# Minibinder edits against a DUF3168 protein

The target was a DUF3168 domain-containing protein from Coriobacteriales.

Target sequence: MPTRTAALAAWLGGFGMPAHSAQAVPDDAELPYITFTPVSGAWGDGEQAVTVEIWRRTGSEAEANADAEAVGRALGLGGVMLPCDGGGLWVKRGSPFWQAADSGEPGVKRRYINLSIENITTF

Starting binder sequence: SRLEKQKKQFKRLGKKITTQRQREQFVEMFVIAFKGEAEKIKDSLEALEKAKQKSLDLATIAGLSKKLLKRLEKEIDQAIKEVRQ

The predicted pose of the binder on its target:
Amino acid sequence: MPTRTAALAAWLGGFGMPAHSAQAVPDDAELPYITFTPVSGAWGDGEQAVTVEIWRRTGSEAEANADAEAVGRALGLGGVMLPCDGGGLWVKRGSPFWQAADSGEPGVKRRYINLSIENITTF
Amino acid sequence: SRLEKQKKQFKRLGKKITTQRQREQFVEMFVIAFKGEAEKIKDSLEALEKAKQKSLDLATIAGLSKKLLKRLEKEIDQAIKEVRQ
């Protein structure tokens, strides 16, 4: 079974672009990509907010919005259960779910996504 | 203790999972987690049965219906059969 961080990274990597921990984005990483906060700390003590950012070089707000909307469709209303070492991650939409944010670079779009994640231990 | 912490987690989760879809996803999480553990301990029927009972105890604490508990038990029994072949 993957670690909690690896399970989240693998799931995020299914959206058509690489997923990197926010602390370990390669210096030569090319857009588009997804970054996420590593899953750590007192897992099993409740829901944790996890930040996901999607970075894309595009002139299209609609294209960047579609990136965030694809994550929303994958989560649906009930979220997803991702198996990991020691149990699973219950990943749901946070509140607010997503918003556009300044990227600091012309021609680059950034979408900021909040996830609510709970690590469930079964053994 | 770790067991008491797990019991508290699952009791709290049971209060939060209120829709039928959420309950079914919760059952799927138990099944997937059990299958992963079963591969690690497949050489010990005693360990498999102990893991089965713990899964059912936690699901009971979470308040899953008798129907869902029976479905979970069936899925676990099938997983044990598959790893033991």

All structures, and all gains, losses and neutral effects, were computed rather than measured.

## The surface around target P83 and F123

The first design applied K5R+R12Y+I32E+A33V to the starting sequence. Binder K5 and R12 had formed salt bridges with target D45 and E118, while I32 and A33 lay against target P83 and T122. The predicted binding outlook was strongly positive, and this became the parent sequence. Both salt bridges disappeared and E32 stayed on target P83, but V33 reached target P83, G87 and F123. Fuller nonpolar packing may have helped, although this design alone could not apportion the credit.

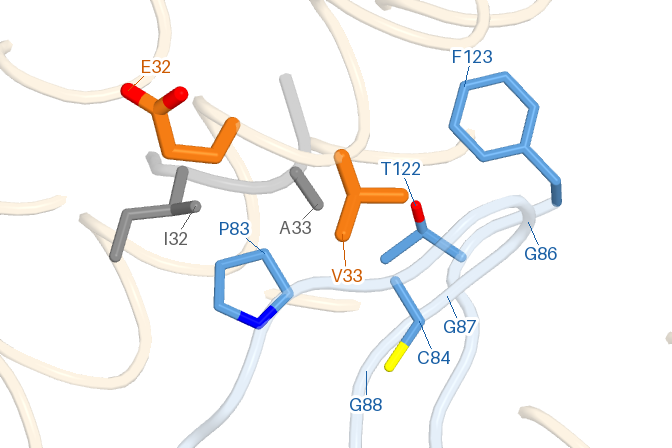
A33V and I32E near target P83, G87 and F123, with old side chains gray, new ones orange and target residues blue. Dashes in these pictures mark polar contacts in a single prediction; the text counts only contacts that most of the models share.

A51R replaced a helix 3 alanine that rested on target F123. The probable effect on binding was a large impairment. R51 still touched that ring, but binder F34 lost it, and binder E37 lost its hydrogen bond to target G86. The long, charged side chain may have crowded its neighbors.

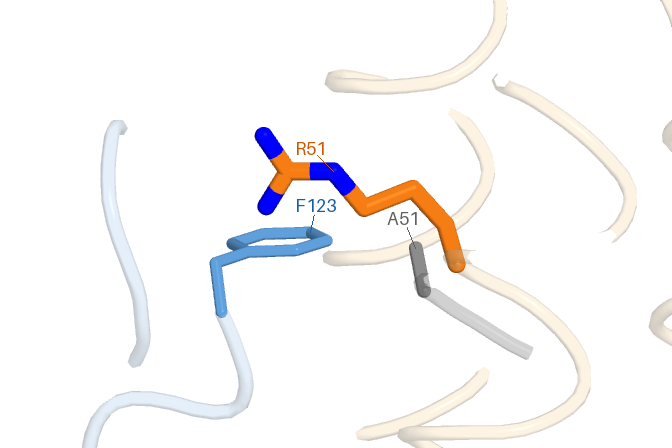
A51R beside target F123.

K16E+M29Y+V33A+E37D altered the lysine paired with target E47 and E118, and helix 2 residues covering target M81, P83 and F123. Carrying these edits, the binder was predicted to bind far worse than the parent sequence. It could not be placed reliably on the target. Repulsion between E16 and the target glutamates was one possible cause.

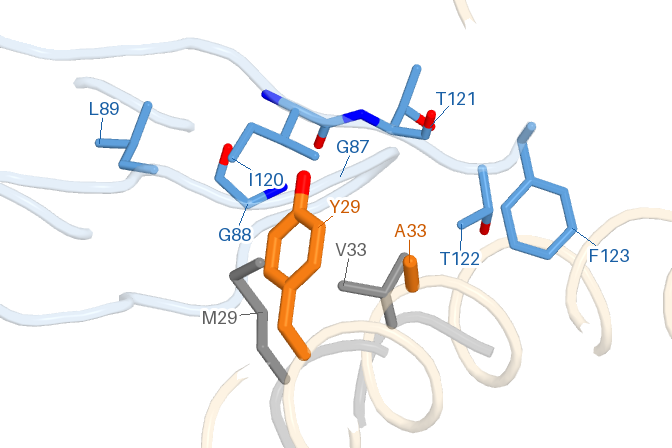
M29Y and V33A, overlaid on the earlier pose, near target G87, I120 and F123.

In R2M+Q9S+K40Y+L58R, the old residues had bonded to the backbone of target F123 and N119, paired with target D85 and touched target T122, respectively. The predicted consequence was greatly weakened binding. No dependable complex emerged, perhaps because polar partners were removed while a charge entered a nonpolar position.

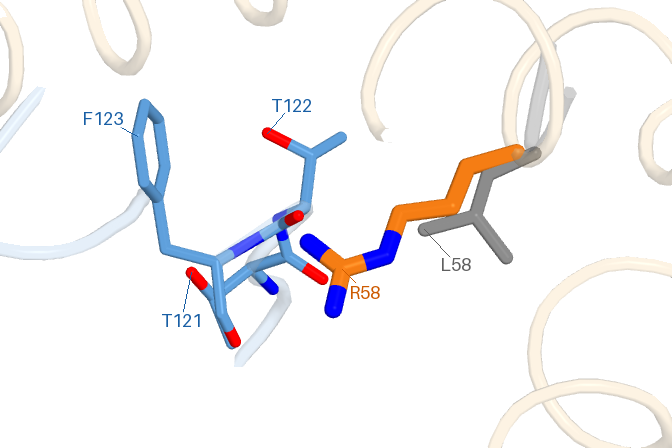
L58R, overlaid on the earlier pose, near target T121, T122 and F123.

V33A alone shortened the side chain that met target P83, G87 and F123. What it did to modelled binding was weaken it. Of those partners, A33 kept only G87, suggesting that valine's extra methyl groups had supplied part of the first design's gain.

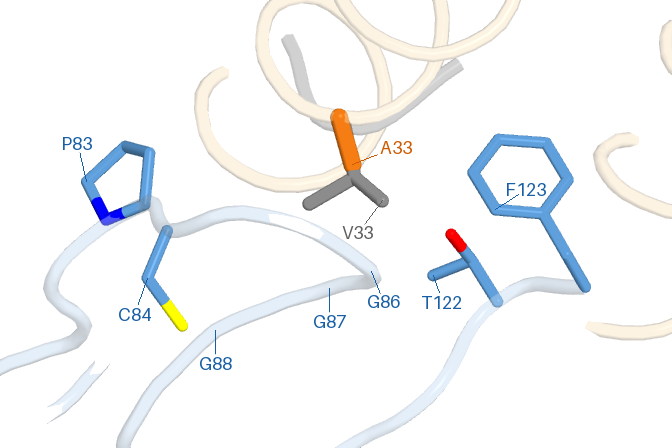
V33A among target P83, G87 and F123.

## Binder helices along the target strands

Q9L+F10M+F34K+E37H changed helix 1 residues lying along target N119 to T122 and helix 2 residues touching target F123. The computed outlook for binding was strongly negative. L9 lacked the bond to target N119, M10 kept only target T122, and H37 had no lasting partner. These losses probably outweighed a new bond from K34 to the target T122 backbone.

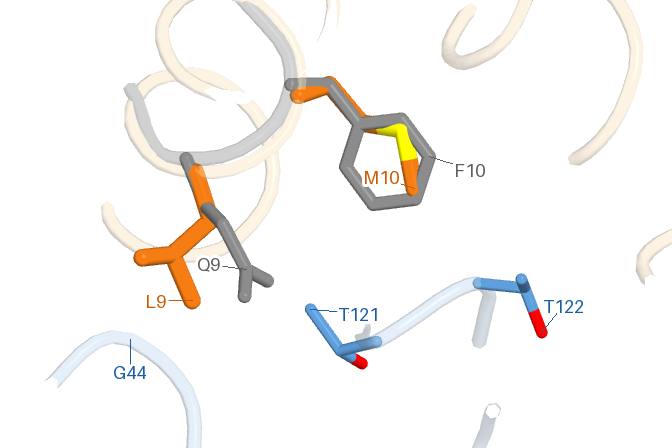
Q9L and F10M near target G44, T121 and T122, with the old binder overlaid on the new pose.

Q9Y replaced the glutamine that touched target G44 and bonded to the target N119 backbone. For predicted binding it was a wash, and the edit was not kept. Y9 stayed on target G44 and bonded to target E118, apparently trading one polar contact for another.

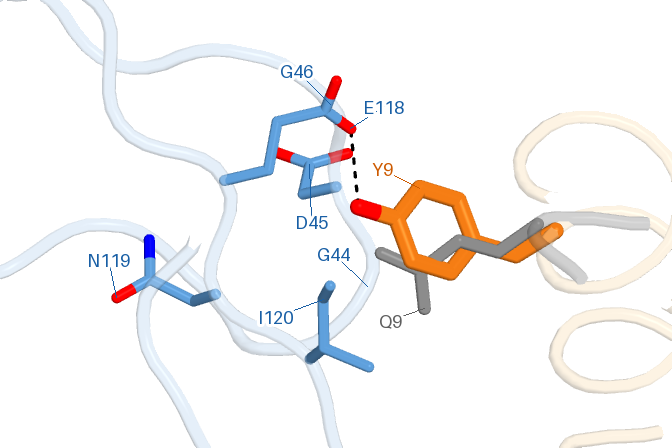
Q9Y near target G44, E118 and N119.

V33T put a hydroxyl where valine met target P83, G87 and F123. With it, the binder was expected to bind less well than the parent sequence. T33 hydrogen-bonded to target T122 but lost target F123. Because threonine and valine are similar in size, nonpolar character appeared to matter here.

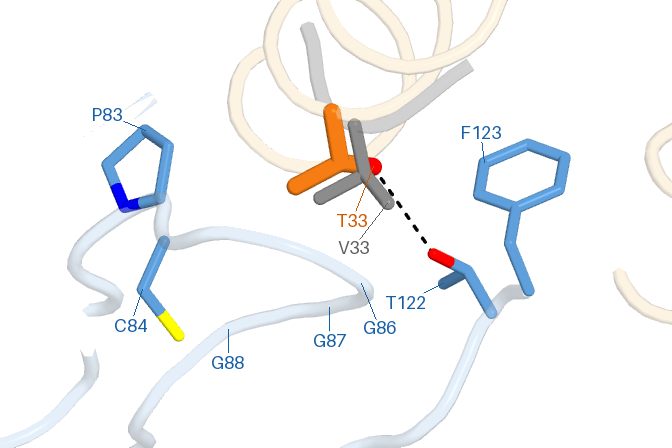
V33T among target P83, G87, T122 and F123.

Before Q6R+E32T+E37K+L58F, binder Q6 bonded to the backbone of target T121 and F123, E32 touched target P83, E37 bonded to target G86, and L58 touched target T122. The computed consequence was much weaker binding. T32 added target M1, but the bonds to target T121 and G86 disappeared and F58 only grazed target T122. No single edit could be blamed.

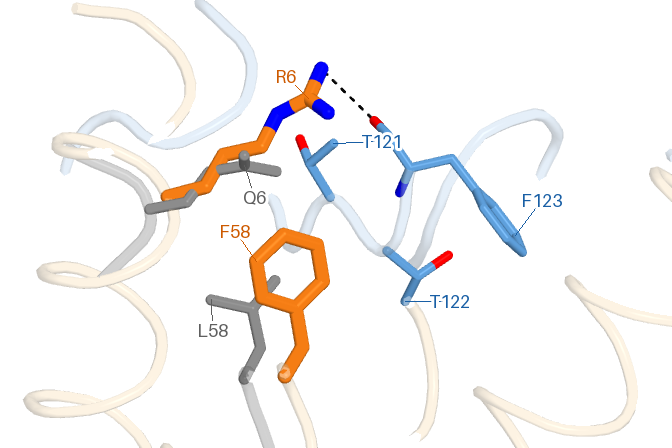
Q6R and L58F near target T121, T122 and F123.

M29F replaced a helix 2 methionine spread across target M81, L82, P83 and G88. Its predicted effect was to weaken binding. F29 kept those contacts and added target I120, but binder F10 lost target I120 and binder I17 lost target W90. The rigid ring may have displaced neighbors that flexible methionine accommodated.

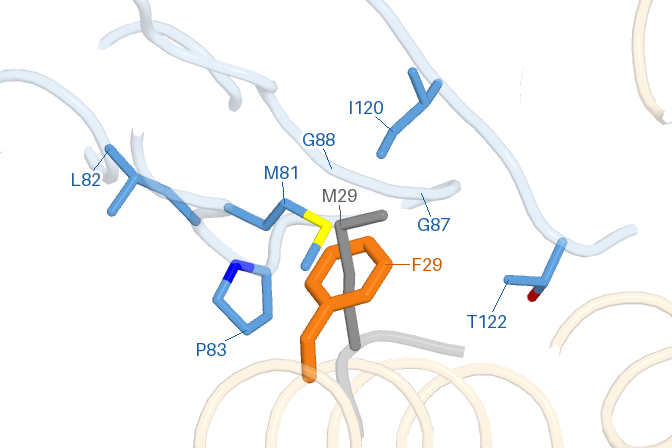
M29F against target M81, P83, G88 and I120.

## The target's nonpolar patch and terminal loop

I17V+F34V+E37R+K54T changed a binder loop residue on target M81 and W90, along with residues around target T122 and F123. The modelled binding outlook was very poor. The binder's placement became uncertain, so reduced nonpolar coverage was only a tentative explanation.

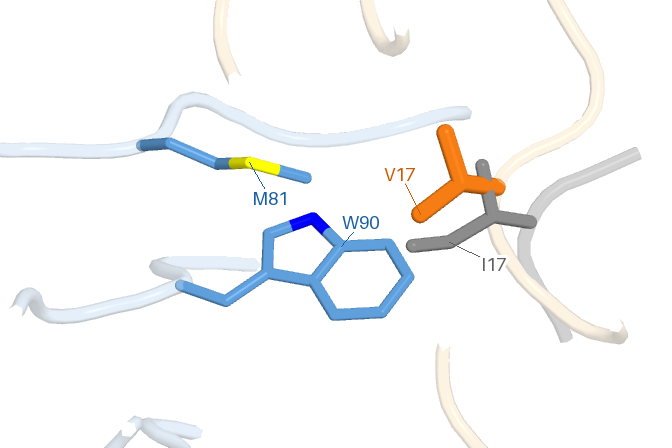
I17V beside target M81 and W90.

F26H+E32Q+V33F+L58G replaced residues touching target M81, P83, F123 and T122. A severe impairment of binding was predicted. No trustworthy arrangement was found; F33 may have been too bulky, and glycine may have destabilized helix 3.

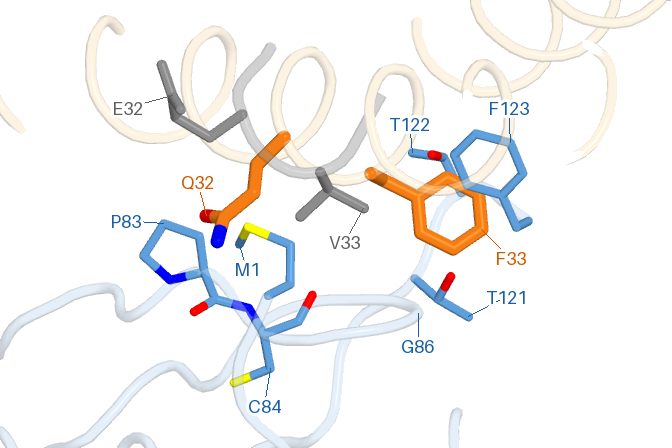
V33F and E32Q, overlaid on the earlier pose, near target P83, T122 and F123.

E37L removed a glutamate that sat near the like-charged target D85, bonded to the target G86 backbone and touched target F123. Carrying leucine, the binder fell far below the parent sequence in predicted binding. L37 made no persistent contact, and binder A51 and K54 lost target F123 and T122. Glutamate's contacts seemed to outweigh any repulsion.

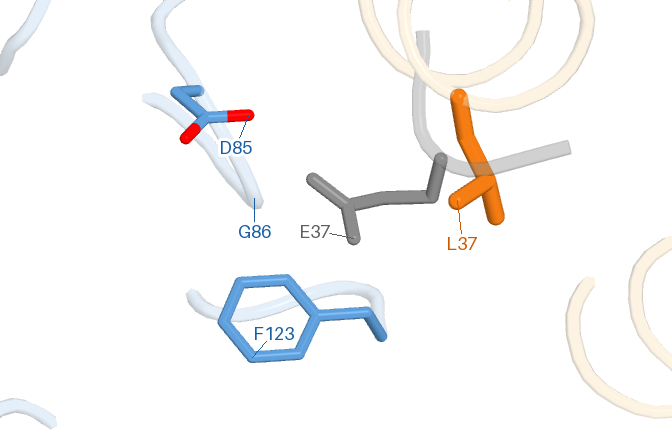
E37L near target D85, G86 and F123.

S55H enlarged a helix 3 serine that only brushed target T122. The expected consequence was a large loss of binding. H55 bonded to target T122 and touched target F123, but binder Q9, M29 and V33 lost target N119, G88 and P83, respectively. The added bulk probably shifted the wider interface.

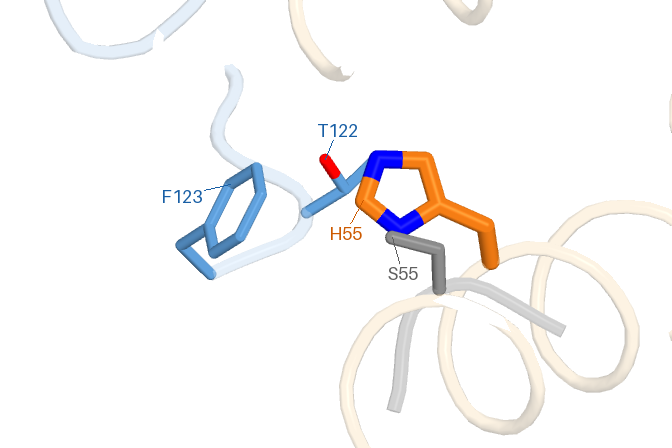
S55H beside target T122 and F123.

## Target T121 and the rim of the interface

Q6I replaced the helix 1 glutamine bonded to the backbone of target T121 and F123. What it did to computed binding was strengthen it, and this design became the parent sequence. I6 rested against target T121, while binder Q9 gained a backbone bond to that residue and binder Q25 gained bonds to target G79 and M81. The binder may have settled more favorably, despite losing some contacts from its F10 and F34.

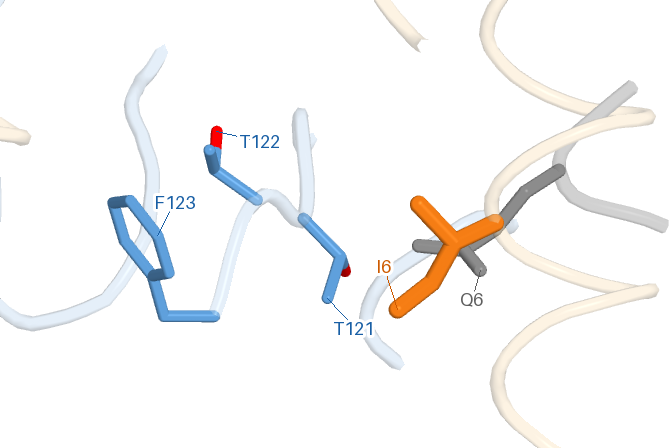
Q6I near target T121, T122 and F123.

I6L+R21L+Q25I+K54S changed the residue on target T121, an arginine grazing target G79, and residues bonded to the backbone of target G79, M81 and T122. The predicted binding outlook was sharply negative. L6 retained target T121, but the other new residues had no stable partners. Loss of the backbone hydrogen bonds was a plausible cause.

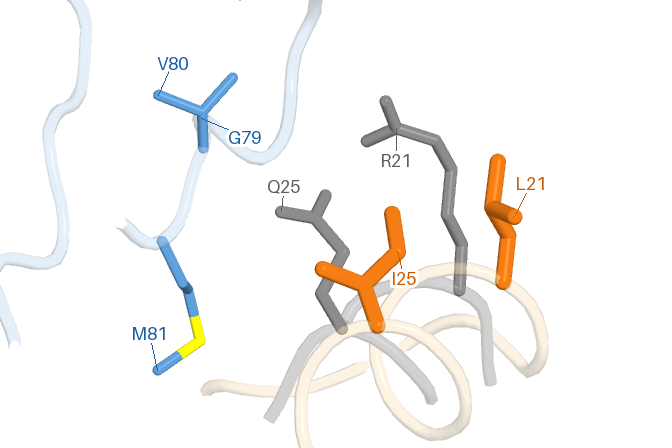
Q25I and R21L near target G79, V80 and M81.

Y12R reverted a tyrosine that lay against target E118 and hydrogen-bonded to it. The probable effect on binding was neutral, and the parent sequence kept Y12. R12 only skimmed target D45, suggesting that the tyrosine's contacts were dispensable in this background.

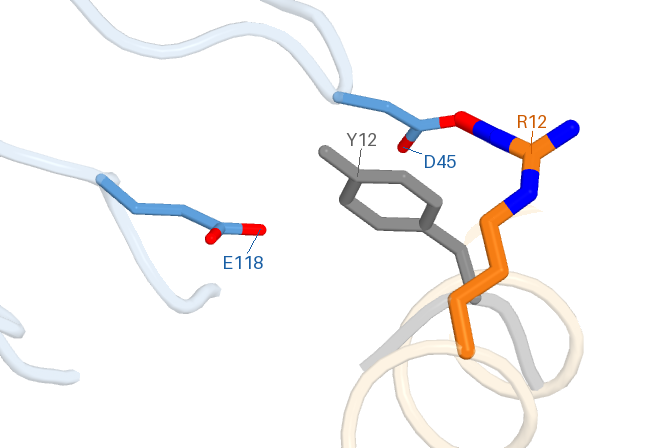
Y12R near target D45 and E118.

In L13R+K16M+M29Y+E32L, binder L13 had covered target W90 and I120, K16 had paired with target E47 and E118, and M29 and E32 had shared target P83. With these edits, the binder was modelled as binding far worse than the parent sequence. Its position could not be resolved. A charge on the nonpolar patch, lost salt bridges and a ring at position 29 could each have contributed.

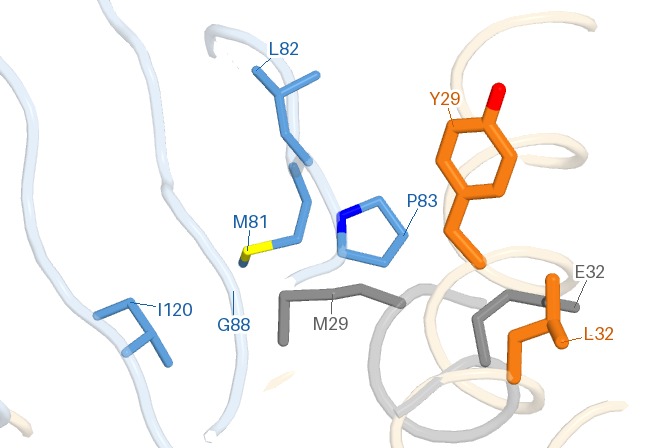
M29Y and E32L near target M81, P83 and I120.

D77N neutralized a helix 4 residue that made no regular contact with the target. The predicted consequence was preserved binding, and the edit was not carried forward. N77 also stayed clear of the target, which probably explained the result.

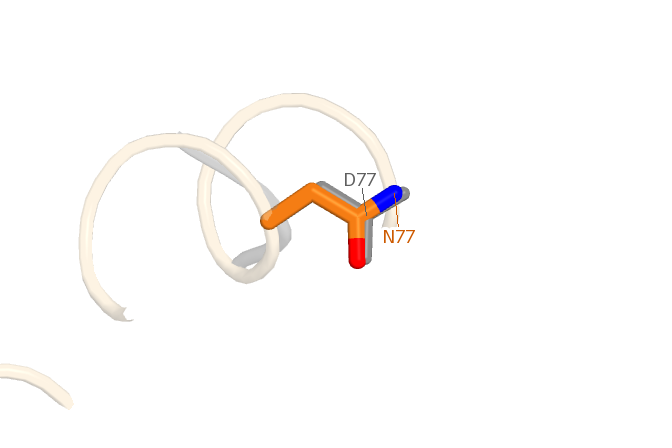
D77N, with no target residue near enough to draw.

## The interface as a whole

The best design carried K5R+Q6I+R12Y+I32E+A33V. It had a confidently modelled interface and was predicted to bind far better than the starting sequence.

Final binder sequence: SRLERIKKQFKYLGKKITTQRQREQFVEMFVEVFKGEAEKIKDSLEALEKAKQKSLDLATIAGLSKKLLKRLEKEIDQAIKEVRQ

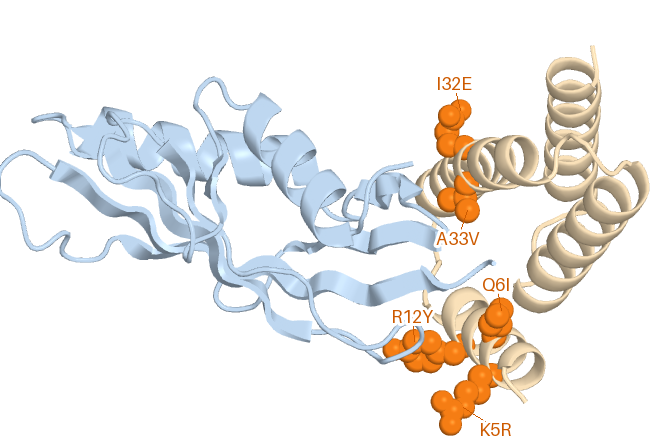
The final complex, with the target pale blue, the binder pale orange and side chains changed from the start as orange spheres.

The predictions favored a nonpolar center, with binder F10, L13, I17, F26 and M29 covering target M81, P83, W90 and I120. Single edits gave the firmest guidance for the binder: isoleucine over glutamine at 6, methionine over phenylalanine at 29, valine over alanine or threonine at 33, and glutamate over leucine at 37. Binder positions 9, 12 and 77 each tolerated the one substitution tested alone.

Around that center, the favored design paired binder K16 with target E47 and E118 and binder K40 with target D85, while binder R2, Q25 and K54 bonded to the target backbone. These residues were only changed in groups, so their individual value remained uncertain. The predictions argued against bulky replacements at binder positions 51 and 55, beside target T122 and F123, and against adding local contacts at the expense of the surrounding fit.